# A nanobody against methionine–tRNA ligase

Methionine–tRNA ligase attaches methionine to its transfer RNA. The target here comes from Bacillota and may represent a single domain of the enzyme. Its site spans strands, loops and a short helical stretch, mixing charged and nonpolar side chains.

Target sequence: MNEDIKIEPISEEFVDFETFSKSDFRVVKIKDCVAVPKSTKLLQFTLDDGTENERTILSGIHAYYEPEDLIGKNVIAILNLPPRKMMGIDSCGMLLSAVYNVGEEEKLHLMIVDENIPAGAKLY

Starting nanobody: ELQLVESGGGLVQAGGSLTVSCAASGRTFSKYNLGWSRQAPGKERELVAGINAVSVAKYADSVKGRFTISRDNAKNTLYLQMNSLKPEDTAMYYCAAHLRFETRIAFLELVDYWGQGTQVTVSG

This is the structural model for those sequences.
Amino acid sequence: MNEDIKIEPISEEFVDFETFSKSDFRVVKIKDCVAVPKSTKLLQFTLDDGTENERTILSGIHAYYEPEDLIGKNVIAILNLPPRKMMGIDSCGMLLSAVYNVGEEEKLHLMIVDENIPAGAKLY
Amino acid sequence: ELQLVESGGGLVQAGGSLTVSCAASGRTFSKYNLGWSRQAPGKERELVAGINAVSVAKYADSVKGRFTISRDNAKNTLYLQMNSLKPEDTAMYYCAAHLRFETRIAFLELVDYWGQGTQVTVSG
């Protein structure tokens, strides 16, 4: 049986370590997740990033996940992207997902990690 | 840093064909998900077709079987071949690019770069 799996090729461009190290990747915990009004695809995440303040990130993964299935999960985010306004809401970072295609169907998996990792733990 | 310029629009009779093109400036063209949207007078802008970095295409139901999206990364060019045109296809056609986070869903909500548009008018 042939599988028509398509994965984006690994970049042929190298990144130097100093540039890579500027990206702040952390484990964050999903405290709340709701669908965004007037959007069929955006989810709004309220995240514990290990600080005293809650962090908001929006992600277009509603076609792959129901909000109730994500609450309480530990996920990976890049936290130091400039805020980006989406549907009037500031999104402060990006949740990481792995993506590939099987034929015409796109597959997406949010990077859900060990529940015992403290929120805010840094990825290296 | 990415600039998008559409061309190839014009007047065509119903049942006819037309190709619109989008030329991009920039060295990172191959990393973007790309697409075509359109906006008819008095209507909201709608997705027509998208193509990802591995050349997997998706189409709005209203254009499936009639339109073909393609990309040429060597020429930094995105194409939309439109066949069997109908008066309902009359619209301003816009090229769009987004850098591959929050993919799929938010094509209209998370577009990083828009072109200025090219008018397609289908008479008869």

Numbering runs sequentially along each chain, and residues belong to the nanobody unless labelled as the target's. All structures and effects on binding are computational predictions, not measurements. Each candidate is made from, and compared with, the best design so far, called the template.

## CDR3 and CDR2 beside the target's glutamates

The predicted consequence of Arg100Ser, Glu102Gly and Arg104Gln, all in the third binding loop (CDR3), is preserved binding. Position 104 stops resting against target Glu106, while Thr103 gains a backbone hydrogen bond to that residue. Ser100 and Gly102 only graze the target. Loss and gain may cancel, and the template stays.

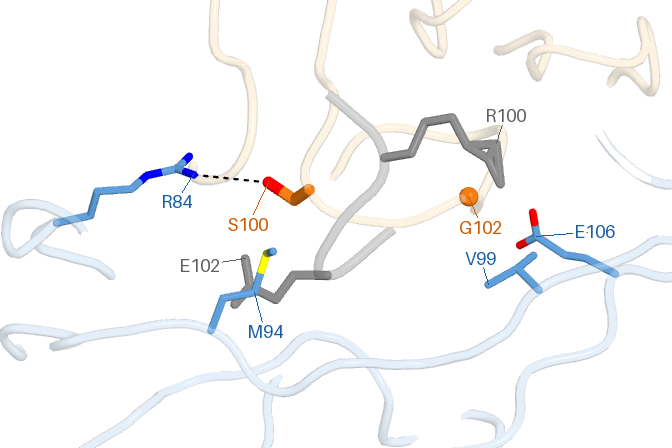
Glu102Gly and Arg100Ser are overlaid near target Arg84, Met94 and Glu106, with old side chains gray, new ones orange and target residues blue. Here and below, any dashes link polar atoms that lie close in one sampled model; the text goes by what most predictions agree on, which may be fewer bonds.

It would seem that Ala53Val, in CDR2, leaves predicted affinity higher. Alanine scarcely reaches target Glu8, whereas valine packs against it, probably because its extra methyl groups span a small gap. Val53 joins the template.

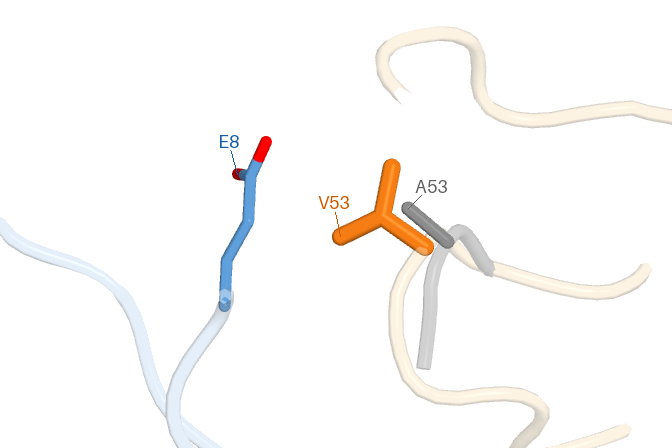
Ala53Val is shown beside target Glu8.

## Charged contacts across the site

Note that Asp112Ser, in CDR3, is expected to weaken the complex. Aspartate forms a salt bridge with target Arg84, but neutral serine finds no lasting partner, and Glu102 also slips off target Ser59. The lost charge pair is the likely cause, and Asp112 stays.

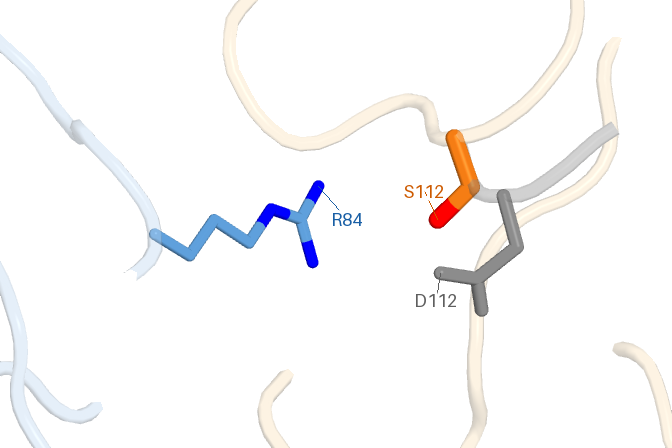
Asp112Ser is shown beside target Arg84.

When Lys31Thr in CDR1 is introduced with Arg104Phe and Phe107Tyr in CDR3, the modelled complex is weaker. Position 31 loses its hydrogen bond to target Ser11, and position 104 its salt bridge to target Glu106. Tyr107 still lies against target Lys41 but leaves target Leu42. Despite a new backbone hydrogen bond between Glu109 and target Arg84, the set is dropped, with no single mutation identifiable as the cause.

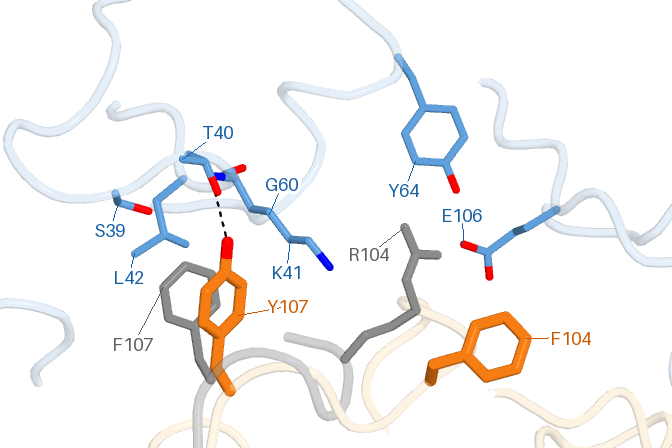
Phe107Tyr and Arg104Phe appear with target Lys41, Leu42 and Glu106.

## The central stretch of CDR3

The computed consequence of Leu99Asp, Arg104Leu and Ile105His is strengthened binding. Leu104 trades the salt bridge to target Glu106 for a backbone hydrogen bond and still packs there. Where isoleucine had no stable contact, His105 makes a backbone hydrogen bond to target Lys41 and leans on it and target Ala63.

Nearby, Ala106 settles on target Gly60 and Glu109 on target Lys41 and Leu42, although Glu102 leaves target Ser59. Position 99 has no lasting contact before or after. The loop appears better seated, but the credit cannot be divided, and all three mutations enter the template.

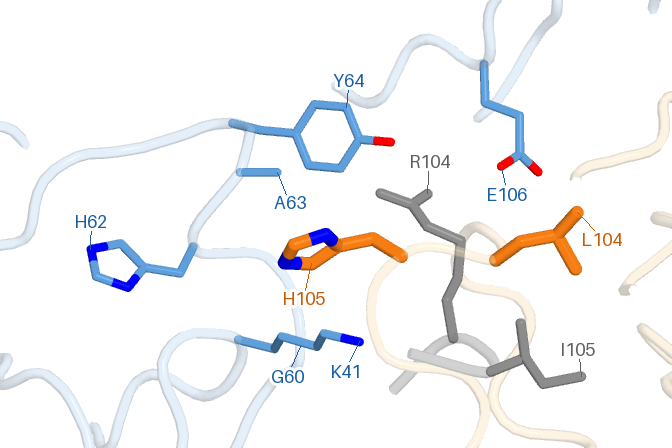
Arg104Leu and Ile105His are overlaid near target Lys41, Ala63 and Glu106.

It would seem that Asn52Phe, Arg100Tyr and Leu104His leave predicted affinity far lower. In the template, Asn52 of CDR2 hydrogen-bonds to target Asn101 and Glu106, Arg100 engages target Gly93 and Met94, and Leu104 holds target Glu106. With rings at all three positions, the nanobody cannot be placed reliably, so their separate effects are unknown. The set is discarded.

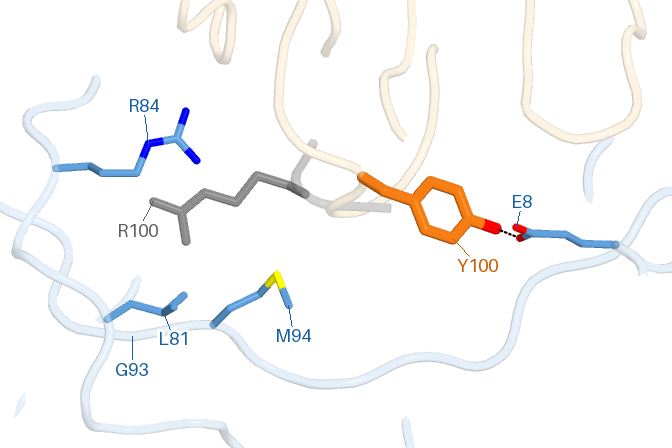
Arg100Tyr appears among target Arg84, Gly93 and Met94.

Note that Thr103His is expected to weaken the complex greatly. Threonine hydrogen-bonds to target Tyr64 and nestles between that helical residue and the target's strand residues Glu106 and Leu108. Histidine rests only on target Ala63 and Tyr64, while Asn52 and Leu104 lose their hydrogen bonds to target Glu106. The ring is probably too large for this niche, and Thr103 stays.

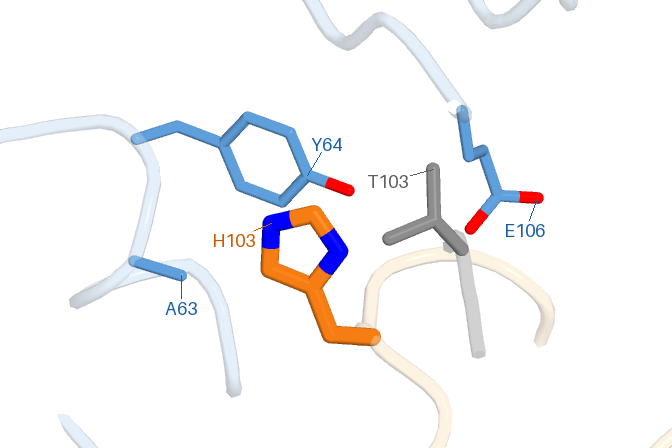
Thr103His is overlaid near target Ala63, Tyr64 and Glu106.

When Arg100Phe is introduced, the modelled complex is much weaker, and its arrangement becomes uncertain. Although close to the like charge of target Arg84, Arg100 hydrogen-bonds to the backbone of target Gly93 and lies against target Met94. A phenyl ring cannot donate that bond, which may explain the loss. The template is unchanged.

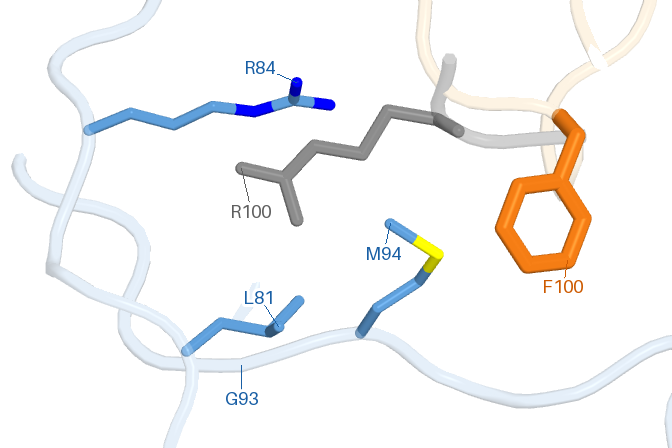
Arg100Phe is shown with target Leu81, Arg84, Gly93 and Met94.

The predicted consequence of His105Trp is weakened binding. Tryptophan keeps the backbone hydrogen bond to target Lys41 and the contact with target Ala63, but no longer packs against the lysine. Gains elsewhere, including a salt bridge from Lys31 to target Glu13, do not compensate. The indole may be too bulky here and is not kept.

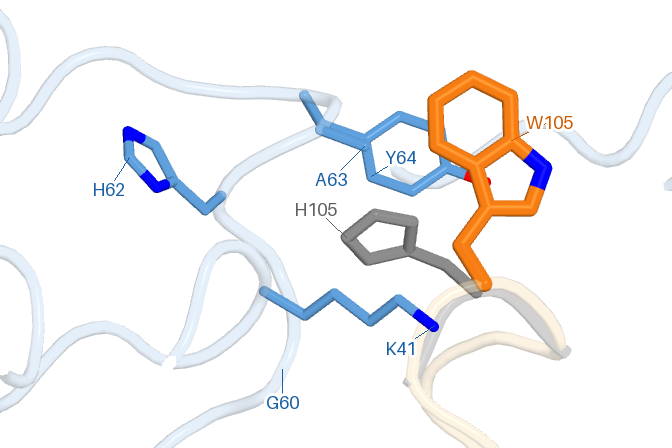
His105Trp appears beside target Lys41 and Ala63.

It would seem that Arg100Ser alone leaves computed affinity far lower. Serine loses the bond to target Gly93 and only brushes target Met94, so arginine stays. The same mutation was tolerated within the first candidate, whose template gave Arg100 no lasting contact. Arginine's long reach apparently matters once the surrounding loop positions it against the target.

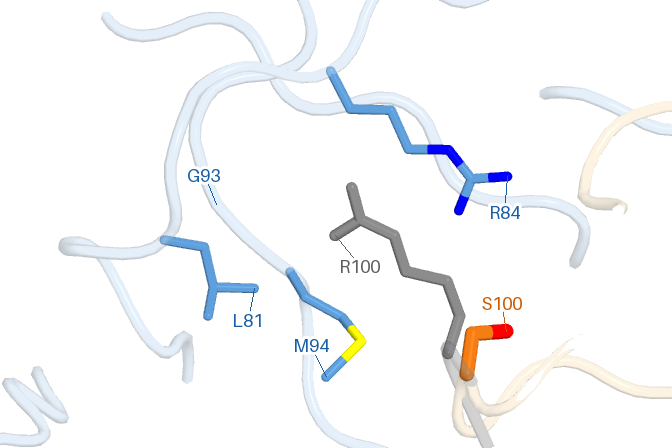
Arg100Ser is shown near target Arg84, Gly93 and Met94.

Note that Phe101Ile is expected to weaken the complex severely. Phenylalanine lightly touches target Val99, and isoleucine makes an equally faint contact with target Met94. These contacts do not explain so large an effect. Phe101 is retained.

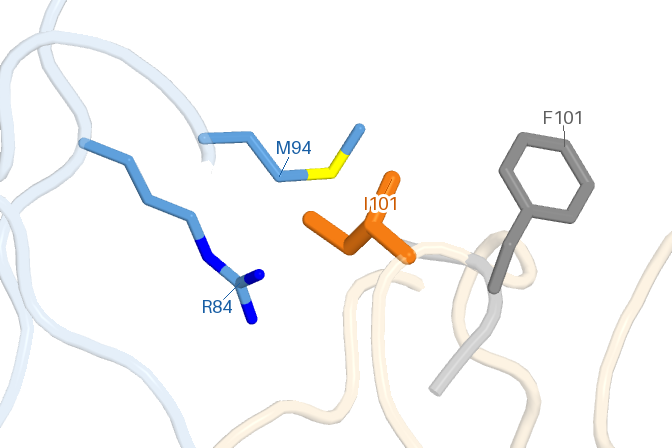
Phe101Ile appears with target Arg84 and Met94.

## Backbone contacts along the binding loops

When Val111Trp is introduced late in CDR3, the predicted complex is much weaker. Valine's backbone hydrogen bond to target Arg84 disappears, tryptophan finds no stable contact, and the nanobody shifts. Val54 gains contact with target Ile7, but Arg100 leaves target Met94, and Leu104 and His105 lose their backbone bonds. The large ring plausibly displaces the loop, and Val111 stays.

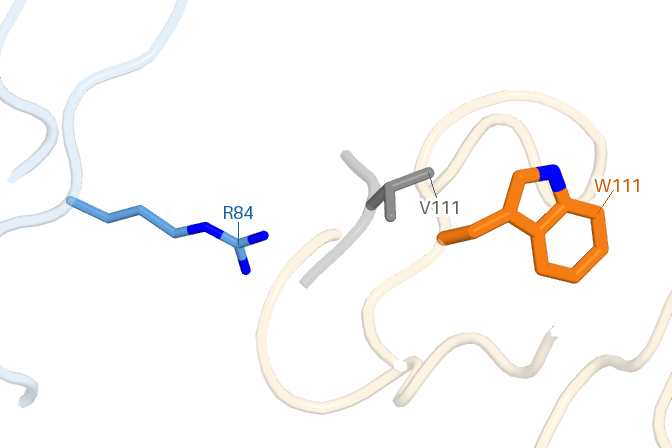
Val111Trp is shown beside target Arg84.

The modelled consequence of Leu104Glu is greatly weakened binding. Leucine's packing and backbone hydrogen bond at target Glu106 give way to neighbouring negative charges, and Asn52 also loses its bond to that residue. Repulsion is the likely explanation, and Leu104 remains.

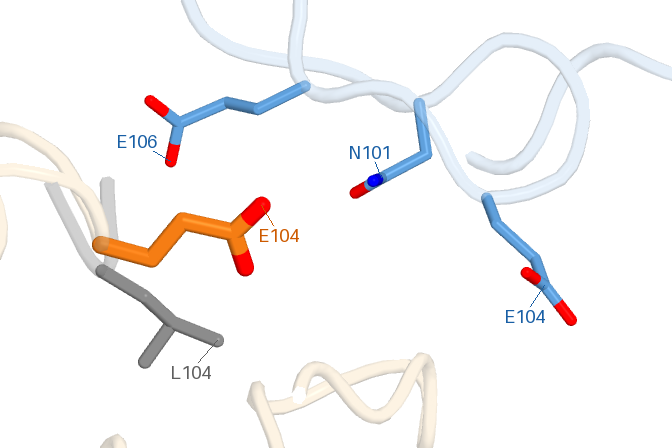
Leu104Glu appears near target Asn101, Glu104 and Glu106.

It would seem that His105Ala leaves predicted affinity higher. Alanine gives up histidine's packing against target Lys41 and Ala63 yet keeps the backbone hydrogen bond to the lysine, while Thr103 gains contact with target Val99. Alanine ranks above histidine, and histidine above tryptophan, suggesting that a small side chain lets its neighbours settle. Ala105 enters the template.

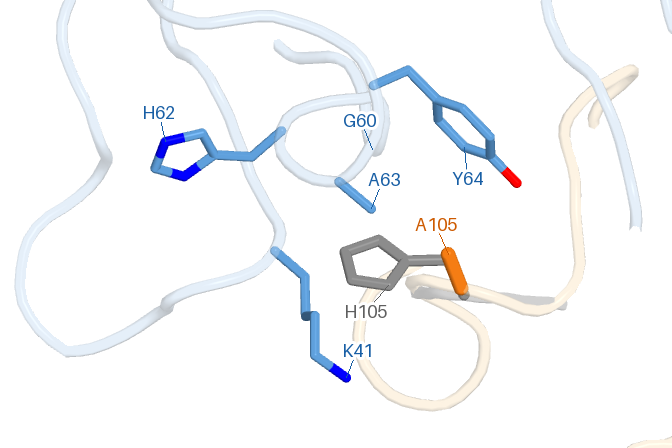
His105Ala is shown with target Lys41, Ala63 and Tyr64.

Note that Val54Ile, Glu109Gln and Val111Thr together are expected to weaken the complex sharply. In the template, Val54 lies against target Lys6 and Glu8, Glu109 rests on target Lys41 and Leu42, and Val111 bonds to target Arg84. Each mutation looks conservative, yet the combination yields no dependable binding geometry. The cause cannot be isolated, and none is kept.

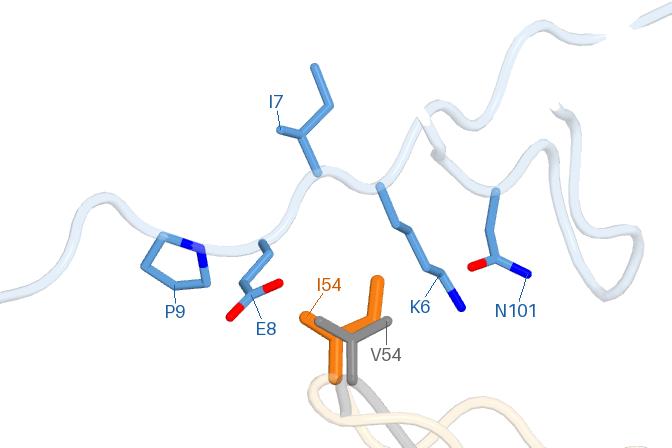
Val54Ile appears beside target Lys6, Ile7 and Glu8.

When Leu104Tyr, Ala105Gly and Val111Ile are introduced, the computed complex is far weaker. Tyr104 and Ile111 lose their backbone hydrogen bonds, merely skimming target Glu106 and Arg84 respectively. Gly105 keeps its bond to target Lys41, but Asn52 loses its bond to target Glu106 and Thr103 its bond to target Tyr64. Added bulk or glycine's flexibility may unsettle the loop, and the template stands.

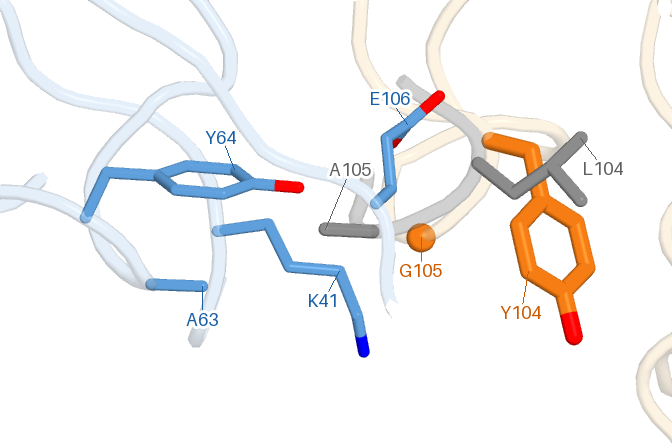
Ala105Gly and Leu104Tyr are shown with target Lys41, Tyr64 and Glu106.

## The whole interface

The best design carries Ala53Val, Leu99Asp, Arg104Leu and Ile105Ala relative to the start. Its predicted binding is far better, and its interface is modelled with moderate confidence.

Final nanobody: ELQLVESGGGLVQAGGSLTVSCAASGRTFSKYNLGWSRQAPGKERELVAGINVVSVAKYADSVKGRFTISRDNAKNTLYLQMNSLKPEDTAMYYCAAHDRFETLAAFLELVDYWGQGTQVTVSG

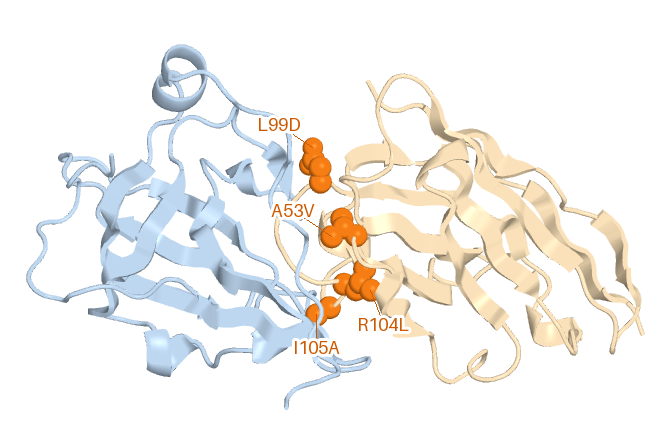
The final complex shows the target in pale blue and the nanobody in pale orange, with side chains that differ from the start as orange spheres.

The predictions favor an interface carried mainly by CDR3: a long hydrogen-bond donor in Arg100, an aromatic Phe101, a compact polar Thr103 beside target Tyr64, and an acidic Asp112 opposite target Arg84. Where the loop makes backbone hydrogen bonds, they favor aliphatic side chains, with Leu104 at target Glu106, small Ala105 at target Lys41 and Val111 at target Arg84. In CDR2, they favor valine over alanine at position 53 against target Glu8, with Asn52 supplying hydrogen bonds nearby.

They disfavor a negative charge at position 104, bulky rings at 103, 105 and 111, and the loss of Arg100, Phe101 or Asp112 from the seated loop.